# Side-chain chemistry at a nanobody interface with a SnoaL-like protein

The site considered here, on a SnoaL-like domain-containing protein, poses a problem of mixed chemistry. Acidic side chains lie close to tyrosines and a histidine, so a binder must accommodate both charge and aromatic surface, and repay the cost of stripping water from any polar group it buries. Every structure and every verdict on binding below comes from computation, not measurement.

Target sequence: MTNTGAAWLERYVRAWETNDPADIAEVFSEDAVYDYRPDGSDSVTGRDAIAADWAAEGDEPGTWTFEGSVLTESPGLVVVQGITRYPGHADYDNLWVVRLDDDGRATRFTEWCTERAG

Starting nanobody: QVQLQESGGGLVQAGGSLRLSCAASGSISGIFSAGWYRQAPGKLRELVAAIGPRNMRDYADSVKGRFTISRDNAKNTVYLQMNSLKAEDTAVYYCNAELTVDGTPQDYWGQGTQVTVSS

Computed backbone of the complex, before any changes:
Amino acid sequence: MTNTGAAWLERYVRAWETNDPADIAEVFSEDAVYDYRPDGSDSVTGRDAIAADWAAEGDEPGTWTFEGSVLTESPGLVVVQGITRYPGHADYDNLWVVRLDDDGRATRFTEWCTERAG
Amino acid sequence: QVQLQESGGGLVQAGGSLRLSCAASGSISGIFSAGWYRQAPGKLRELVAAIGPRNMRDYADSVKGRFTISRDNAKNTVYLQMNSLKAEDTAVYYCNAELTVDGTPQDYWGQGTQVTVSS
Repeated sequence: MTNTGAAWLERYVRAWETNDPADIAEVFSEDAVYDYRPDGSDSVTGRDAIAADWAAEGDEPGTWTFEGSVLTESPGLVVVQGITRYPGHADYDNLWVVRLDDDGRATRFTEWCTERAG
Repeated sequence: QVQLQESGGGLVQAGGSLRLSCAASGSISGIFSAGWYRQAPGKLRELVAAIGPRNMRDYADSVKGRFTISRDNAKNTVYLQMNSLKAEDTAVYYCNAELTVDGTPQDYWGQGTQVTVSS
């Protein structure tokens, strides 16, 4: 099974749209680490913990749009660049560094997220 | 009408724990972002913890490792779990949130809840 960065990104965006634990489980490996900050100061370890966070605290469907793509990739590593827009609130530049296992699930996801001016 | 109501404050011994809640009520679409601020007598109000979109969290250096901000979107409620409390954590704690009301983002503040930590 070929699992490219674009395929991973599609699964991530679908999980983000649904906040469904089953969709989130297709994105992350069992022991995945999700870094909300690049310095590792705010991280969640484990697929079940990530799913629980998204179920309780994830972005509500219909409140955001995302325009992004794979900026570059190599074996086991995907870099995604994009823009997340929250109409009426704020827009954000996203840079995601994603480590993938052989099954195409993220073992580590790290987000750089910067608020755009206006 | 839209409002924020804090609860969970009180008197606690140093080393103890408290959990603050901030419930948003009224006709709202949800909470975009929220934070806990505190103000001790004679001091400026300071940010304690914030949670934003994509579960981005920030903490004041003085509370890192001891306090955790979280939320439950289904209940329109934000929490602050405060562990290993110290005397210097004594303050009035205020909830602030950016809410969407009829498609318009607006900031709301709660009335505050007192936290007192005795040594």

Numbering is sequential along each chain rather than by an antibody scheme. Initially, the nanobody's CDR2 reaches the target's acids and tyrosines, CDR1 and CDR3 meet target His89, and framework Arg71 and Asn73 lie against target Glu57. Each round mutates the best design so far, called the parent sequence.

## 1. R54W+M56W+R57K

Of the two, the parent sequence and the R54W+M56W+R57K variant, the parent is predicted to bind far better. Its Arg54 forms a salt bridge with target Glu111 and hydrogen bonds to Tyr12 and Tyr34, while its Met56 touches Cys113 and its Arg57 pairs with Asp42 and Glu57. The variant has no reliable placement, so lost polar bonding and added bulk remain only possible causes.

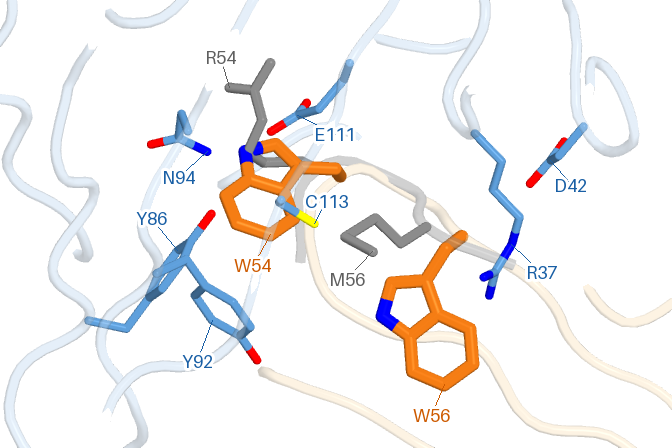
R54W and M56W near target Tyr86, Glu111 and Cys113, with old side chains gray, new ones orange and target residues blue. In every panel, a dashed line is a polar contact in that particular model; the description keeps to bonds found in a majority of the models.

## 2. I51L+R54K+T100V

The I51L+R54K+T100V variant is predicted to bind far more weakly than the parent. Binder Ile51 only grazes the target, but lysine lacks the branched hydrogen-bonding group of Arg54, and valine lacks the hydroxyl that Thr100 offers target His89. Either loss could matter, although no dependable complex emerges to tell them apart.

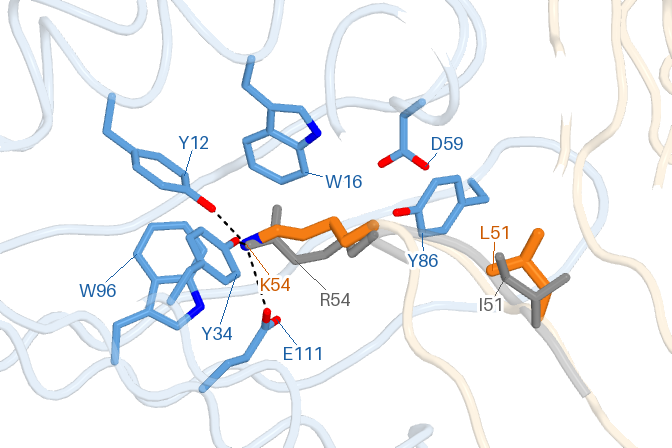
R54K and I51L with target Tyr12, Tyr34 and Glu111.

## 3. E98M+P105V

The E98M+P105V change is predicted to hurt binding severely. In the parent's CDR3, Glu98 hydrogen-bonds to target His89, and Pro105 rests on Gly88 and His89. Methionine is a poor substitute for a carboxylate there, and valine alters the packing, but the variant's position is too uncertain to confirm either effect.

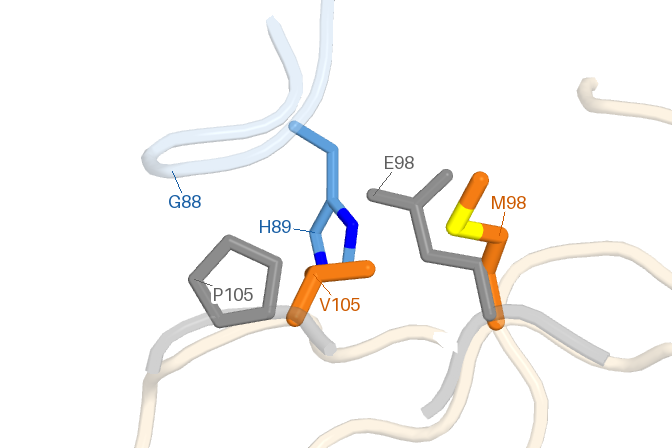
P105V and E98M, overlaid on the parent's pose, beside target Gly88 and His89.

## 4. S29I+G30A+F32Y

Introducing S29I+G30A+F32Y gives a predicted improvement in binding. Binder Tyr32 keeps phenylalanine's packing against target Tyr86 and His89 and adds a hydrogen bond to Tyr92. Where CDR1 positions 29 and 30 had no stable contact, Ala30 now rests on target Glu60 and Ile29 brushes Glu60 and Thr63. The gain plausibly comes from extending the interface while preserving its aromatic contacts. This variant becomes the parent.

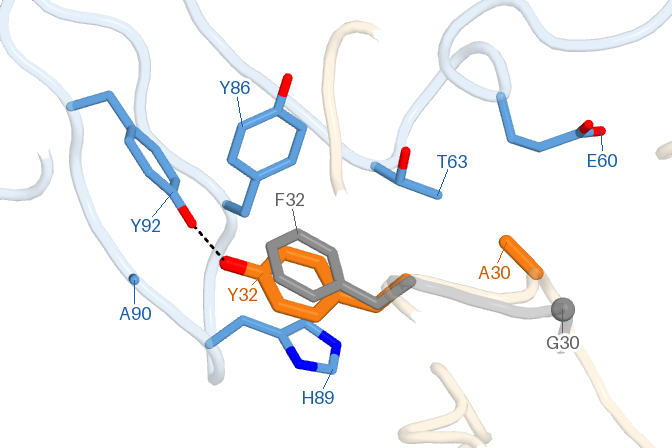
F32Y and G30A with target Glu60, Tyr86, His89 and Tyr92.

## 5. N55R+P105A

Between the parent and the N55R+P105A variant, the better predicted binder is the variant. Binder Asn55 hydrogen-bonded to target Glu57; the longer, cationic Arg55 still packs on Tyr36 but forms salt bridges with Asp42 and Asp53, while binder Arg57 relinquishes Asp42. Ala105 retains proline's contacts, which makes charge complementarity the likelier explanation. Both mutations are carried forward.

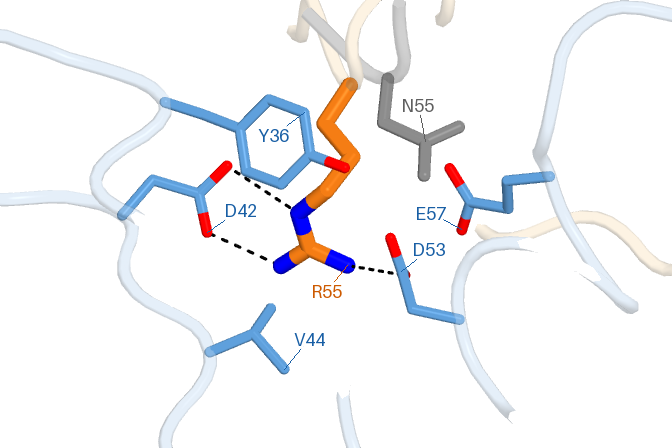
N55R among target Tyr36, Asp42, Asp53 and Glu57.

## 6. R55P+L99I+A105S

The R55P+L99I+A105S variant is expected to bind more weakly than the parent. Binder Pro55 keeps contact with target Tyr36 but cannot pair with the aspartates. In CDR3, Ser105 only skims target His89, and Ile99 loses leucine's marginal contact with it. Both regions appear to loosen, and the parent stands.

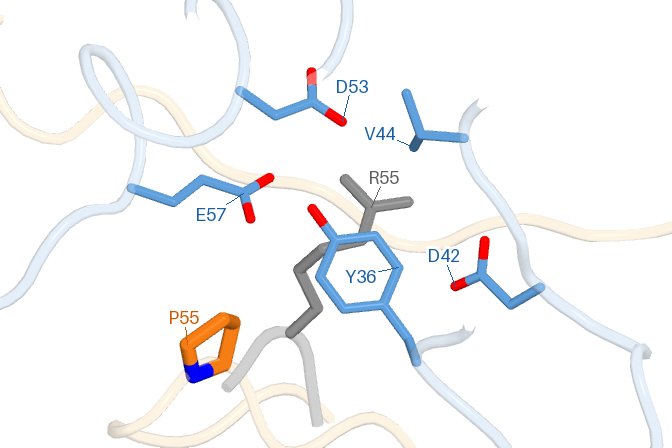
R55P with target Tyr36, Asp42 and Asp53.

## 7. P53V+R57I+E98L

The P53V+R57I+E98L change greatly harms predicted binding. Binder Val53 keeps proline's packing on target Tyr86 and Tyr92 and adds His89. However, Ile57 gives up the salt bridge to target Glu57, making only a backbone bond to Arg37, and Leu98 touches His89 without hydrogen bonding. Binder Tyr32 and Thr100 also lose their bonds to Tyr92 and His89. Nonpolar contact seems not to compensate for these polar losses.

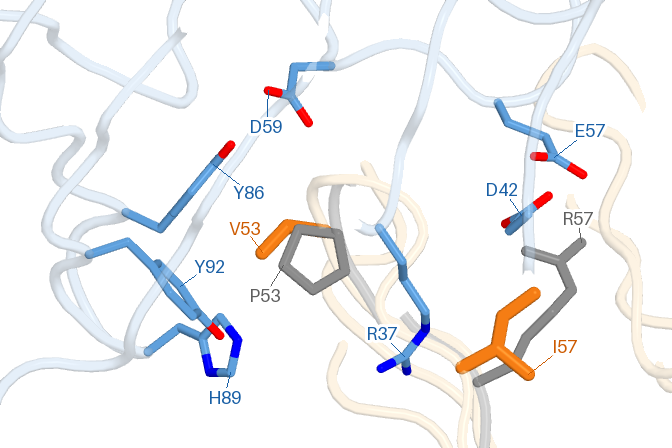
P53V and R57I with target Arg37, Glu57, Tyr86 and Tyr92.

## 8. R54F+E98D+T104G

With R54F+E98D+T104G comes a predicted gain in binding. Binder Phe54 abandons arginine's bonds to target Tyr12, Tyr34 and Glu111, packs instead against Thr84, Tyr86, Tyr92 and Cys113, and bonds through its backbone to Arg37. Binder Arg55 also gains a salt bridge to Glu57. Asp98 preserves the hydrogen bond to His89, and position 104 has no steady contact before or after. The ring may suit this tyrosine-lined surface while avoiding the cost of burying a charge, though its contribution is not isolated. This variant is the new parent.

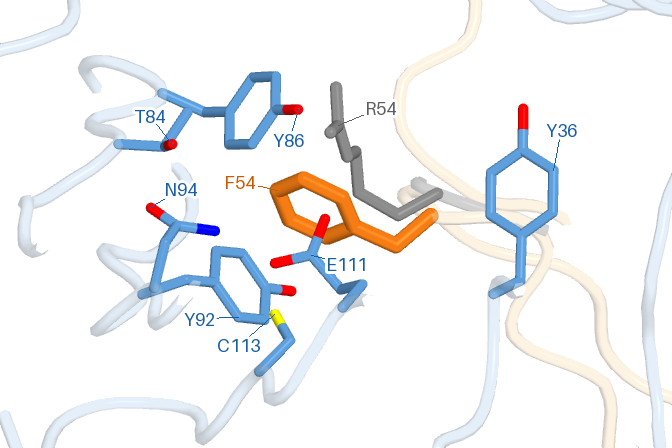
R54F with target Thr84, Tyr86, Tyr92, Glu111 and Cys113.

## 9. Y32F+R57K+A105P

Set against the Y32F+R57K+A105P variant, the parent is the better predicted binder. Binder Phe32 packs on target Tyr92 but cannot hydrogen-bond to it, and Lys57 loses the Glu57 salt bridge, merely grazing Arg37 and Asp42. Pro105 touches the same residues as alanine. These conservative mutations suggest that hydroxyl and guanidinium groups supply more than ring shape and charge alone.

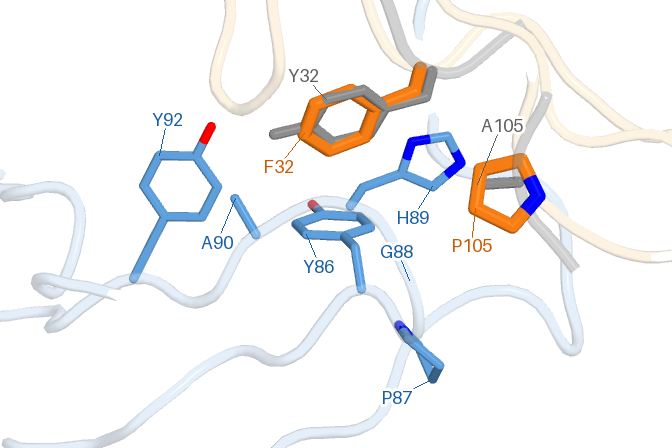
Y32F and A105P with target Tyr86, Gly88, His89 and Tyr92.

## 10. Y32I+R55E+T100G

The Y32I+R55E+T100G variant is expected to show much weaker binding than the parent. It removes the binder's Tyr32 ring and Thr100 hydroxyl, and puts an acid where Arg55 pairs with target Asp42, Asp53 and Glu57. Repulsion is a reasonable inference, but no trustworthy arrangement of the complex is obtained.

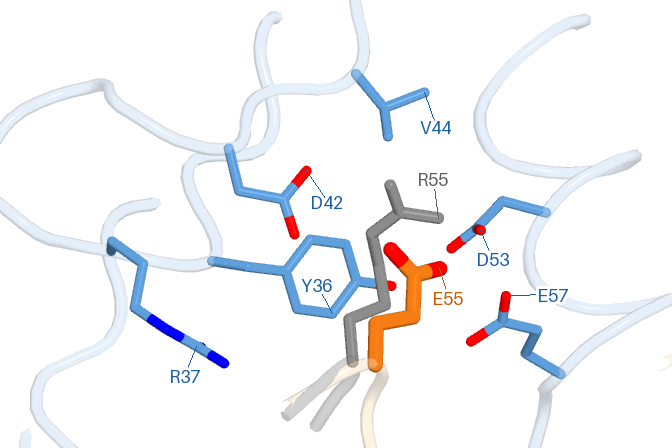
R55E, overlaid on the parent's pose, among target Asp42, Asp53 and Glu57.

## 11. Y32L+F54R+T100D

The Y32L+F54R+T100D change is computed to weaken binding sharply. Binder Arg54 recovers its bonds to target Tyr12, Tyr34 and Glu111 but forfeits phenylalanine's packing on Tyr86 and Tyr92. Leu32 also leaves those tyrosines, touching Thr63 and His89, and Asp100 loses the His89 hydrogen bond. The restored salt bridge apparently cannot offset these losses.

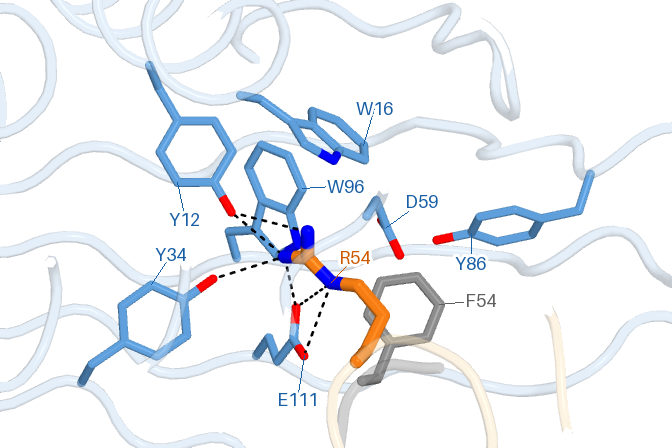
F54R with target Tyr12, Tyr34, Tyr86 and Glu111.

## 12. Y32Q+T100N+A105H

Introducing Y32Q+T100N+A105H brings a steep decline in predicted binding. Binder Gln32 retains only target His89, while Asn100 loses its bond to that residue. His105 bonds to the Pro87 backbone and touches Gly88, but no longer packs on His89. Binder Arg55 also loses Glu57. Polarity alone seems insufficient here without the matching shape.

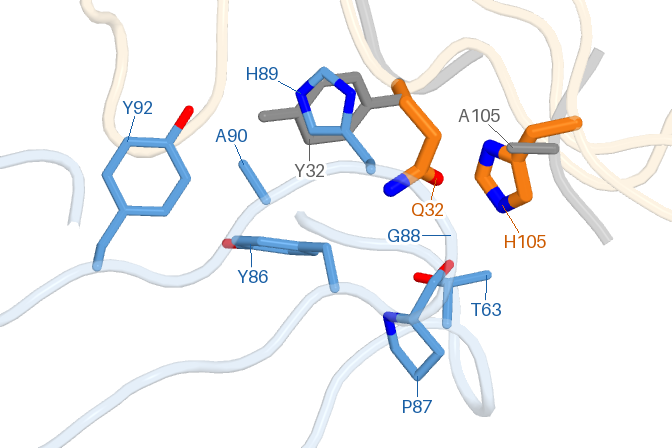
Y32Q and A105H with target Tyr86, Pro87, His89 and Tyr92.

## 13. Y32L+F54M

Of the parent and the Y32L+F54M variant, the parent is expected to bind much better. Binder Leu32 keeps packing on target Tyr86 and His89 but lacks the Tyr92 hydrogen bond. Met54 turns from the tyrosines toward Trp16 and Glu111, and binder Met56 loses contact with Tyr92. Both replacements are hydrophobic, which suggests that aromatic shape matters at one or both positions.

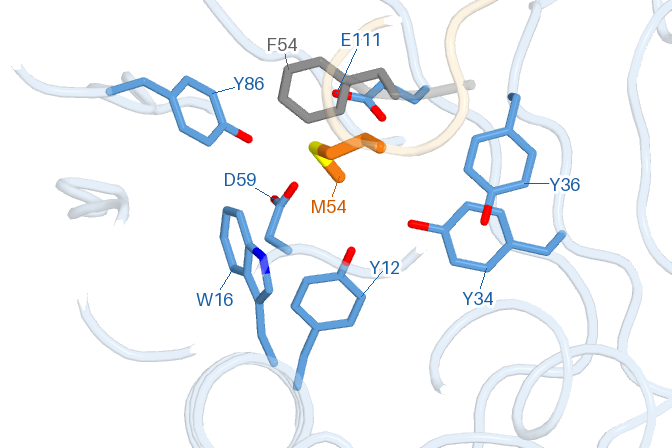
F54M with target Trp16, Tyr86 and Glu111.

## 14. I29V+F54E

The I29V+F54E variant is predicted to bind less well than the parent. Binder Val29 makes the same glancing contacts as isoleucine, so position 54 is the likelier cause. Glu54 keeps target Cys113 and the backbone bond to Arg37, but loses the tyrosine packing and brings negative charge close to Asp59 and Glu111. Binder Arg55 again loses Glu57.

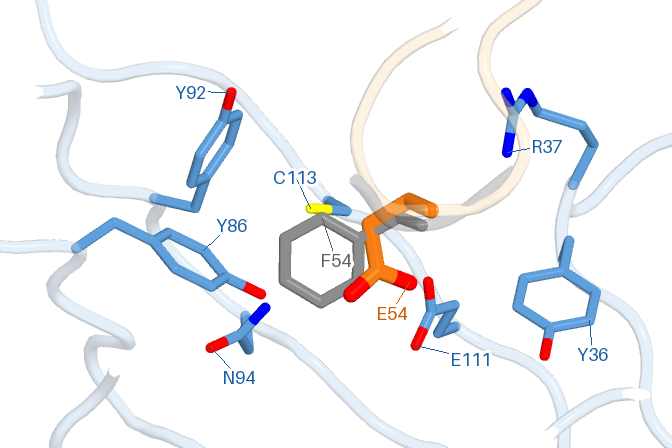
F54E with target Arg37, Tyr86, Tyr92 and Glu111.

## 15. Y32S+R55H

The Y32S+R55H change is predicted to damage binding heavily. Binder Ser32 touches only target His89, its hydroxyl presumably too close to the backbone to reach Tyr92. His55 retains Tyr36 and hydrogen-bonds to Asp42 and Asp53, but this shorter, largely neutral side chain makes none of arginine's salt bridges.

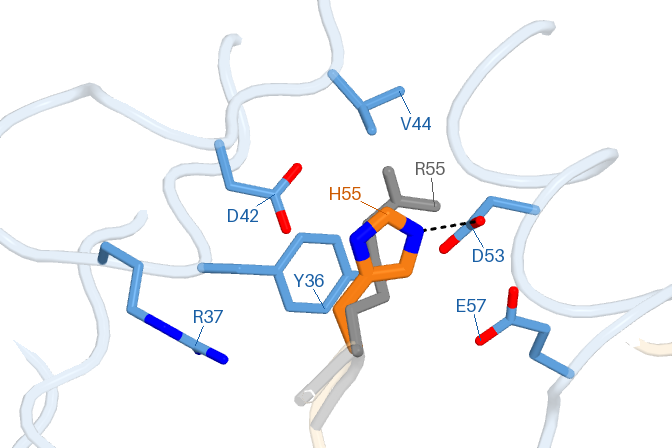
R55H with target Tyr36, Asp42, Asp53 and Glu57.

## 16. Y32F+F54R+R55G

Making Y32F+F54R+R55G produces a large fall in predicted binding. Binder Phe32 again lacks the hydrogen bond to target Tyr92, Arg54 trades the Tyr86 and Tyr92 surface for its earlier polar partners, and Gly55 scarcely reaches Asp42 and Glu57. An arginine at 54 thus appears not to replace one at 55, since they engage different acids.

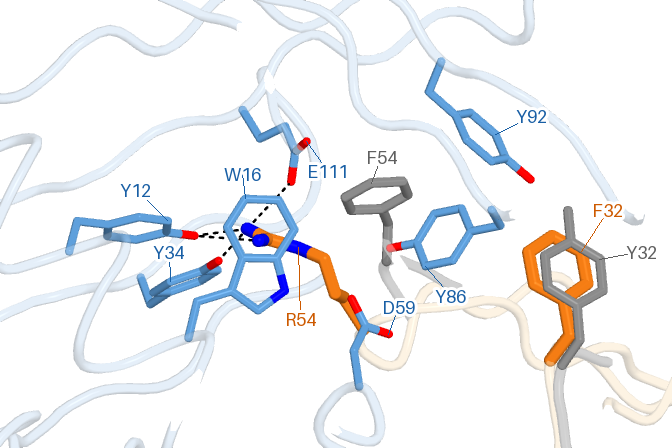
F54R and Y32F with target Tyr12, Tyr34, Tyr92 and Glu111.

## 17. Y32R+F54W+R57Y

Compared with the Y32R+F54W+R57Y variant, the parent is by far the better predicted binder. Binder Arg32 keeps target Tyr86 and His89 and gains bonds to Asp59 and Thr63, but loses Tyr92. Trp54 shifts from the tyrosines toward Trp16, Trp96 and Glu111, and Tyr57 exchanges the Glu57 salt bridge for a hydrogen bond to Asp42. With so much new contact, the size of the decline is not readily explained.

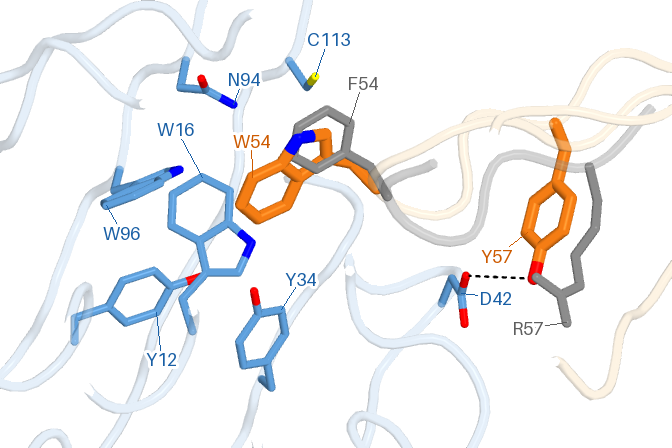
F54W and R57Y with target Trp16, Asp42, Trp96 and Cys113.

## What the target asks of a binder

The best design is the round 8 variant, S29I+G30A+F32Y+R54F+N55R+E98D+T104G+P105A. Its interface is modelled with confidence, and it is predicted to bind far better than the starting nanobody.

Final sequence: QVQLQESGGGLVQAGGSLRLSCAASGSIIAIYSAGWYRQAPGKLRELVAAIGPFRMRDYADSVKGRFTISRDNAKNTVYLQMNSLKAEDTAVYYCNADLTVDGGAQDYWGQGTQVTVSS

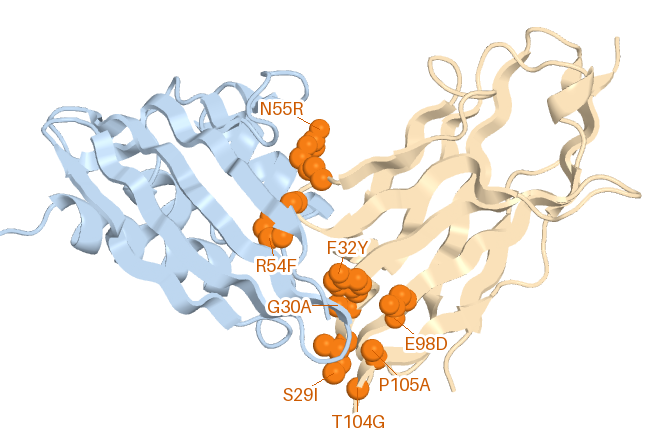
The final complex, with the target pale blue, the binder pale orange and side chains differing from the start as orange spheres.

Because mutations were made in groups, preferences at individual positions are inferences. The predictions favor an aromatic center, with binder Tyr32 and Phe54, supported by Pro53 and Met56, against the surface formed by target Tyr86 and Tyr92. Beside it, they favor arginine at binder position 55 for target Asp42, Asp53 and Glu57, and at position 57 for Glu57. Target His89 is best served by a carboxylate at binder position 98, threonine at 100 and a compact nonpolar residue at 105. At the edge, binder Ala30 meets Glu60, while framework Arg71 and Asn73 hold the helix around Glu57.

The predictions disfavor acids at binder positions 54 and 55, nonaromatic residues at 32, tryptophan or methionine in place of Phe54, lysine in place of Arg57, and the removal of hydrogen bonds to target His89.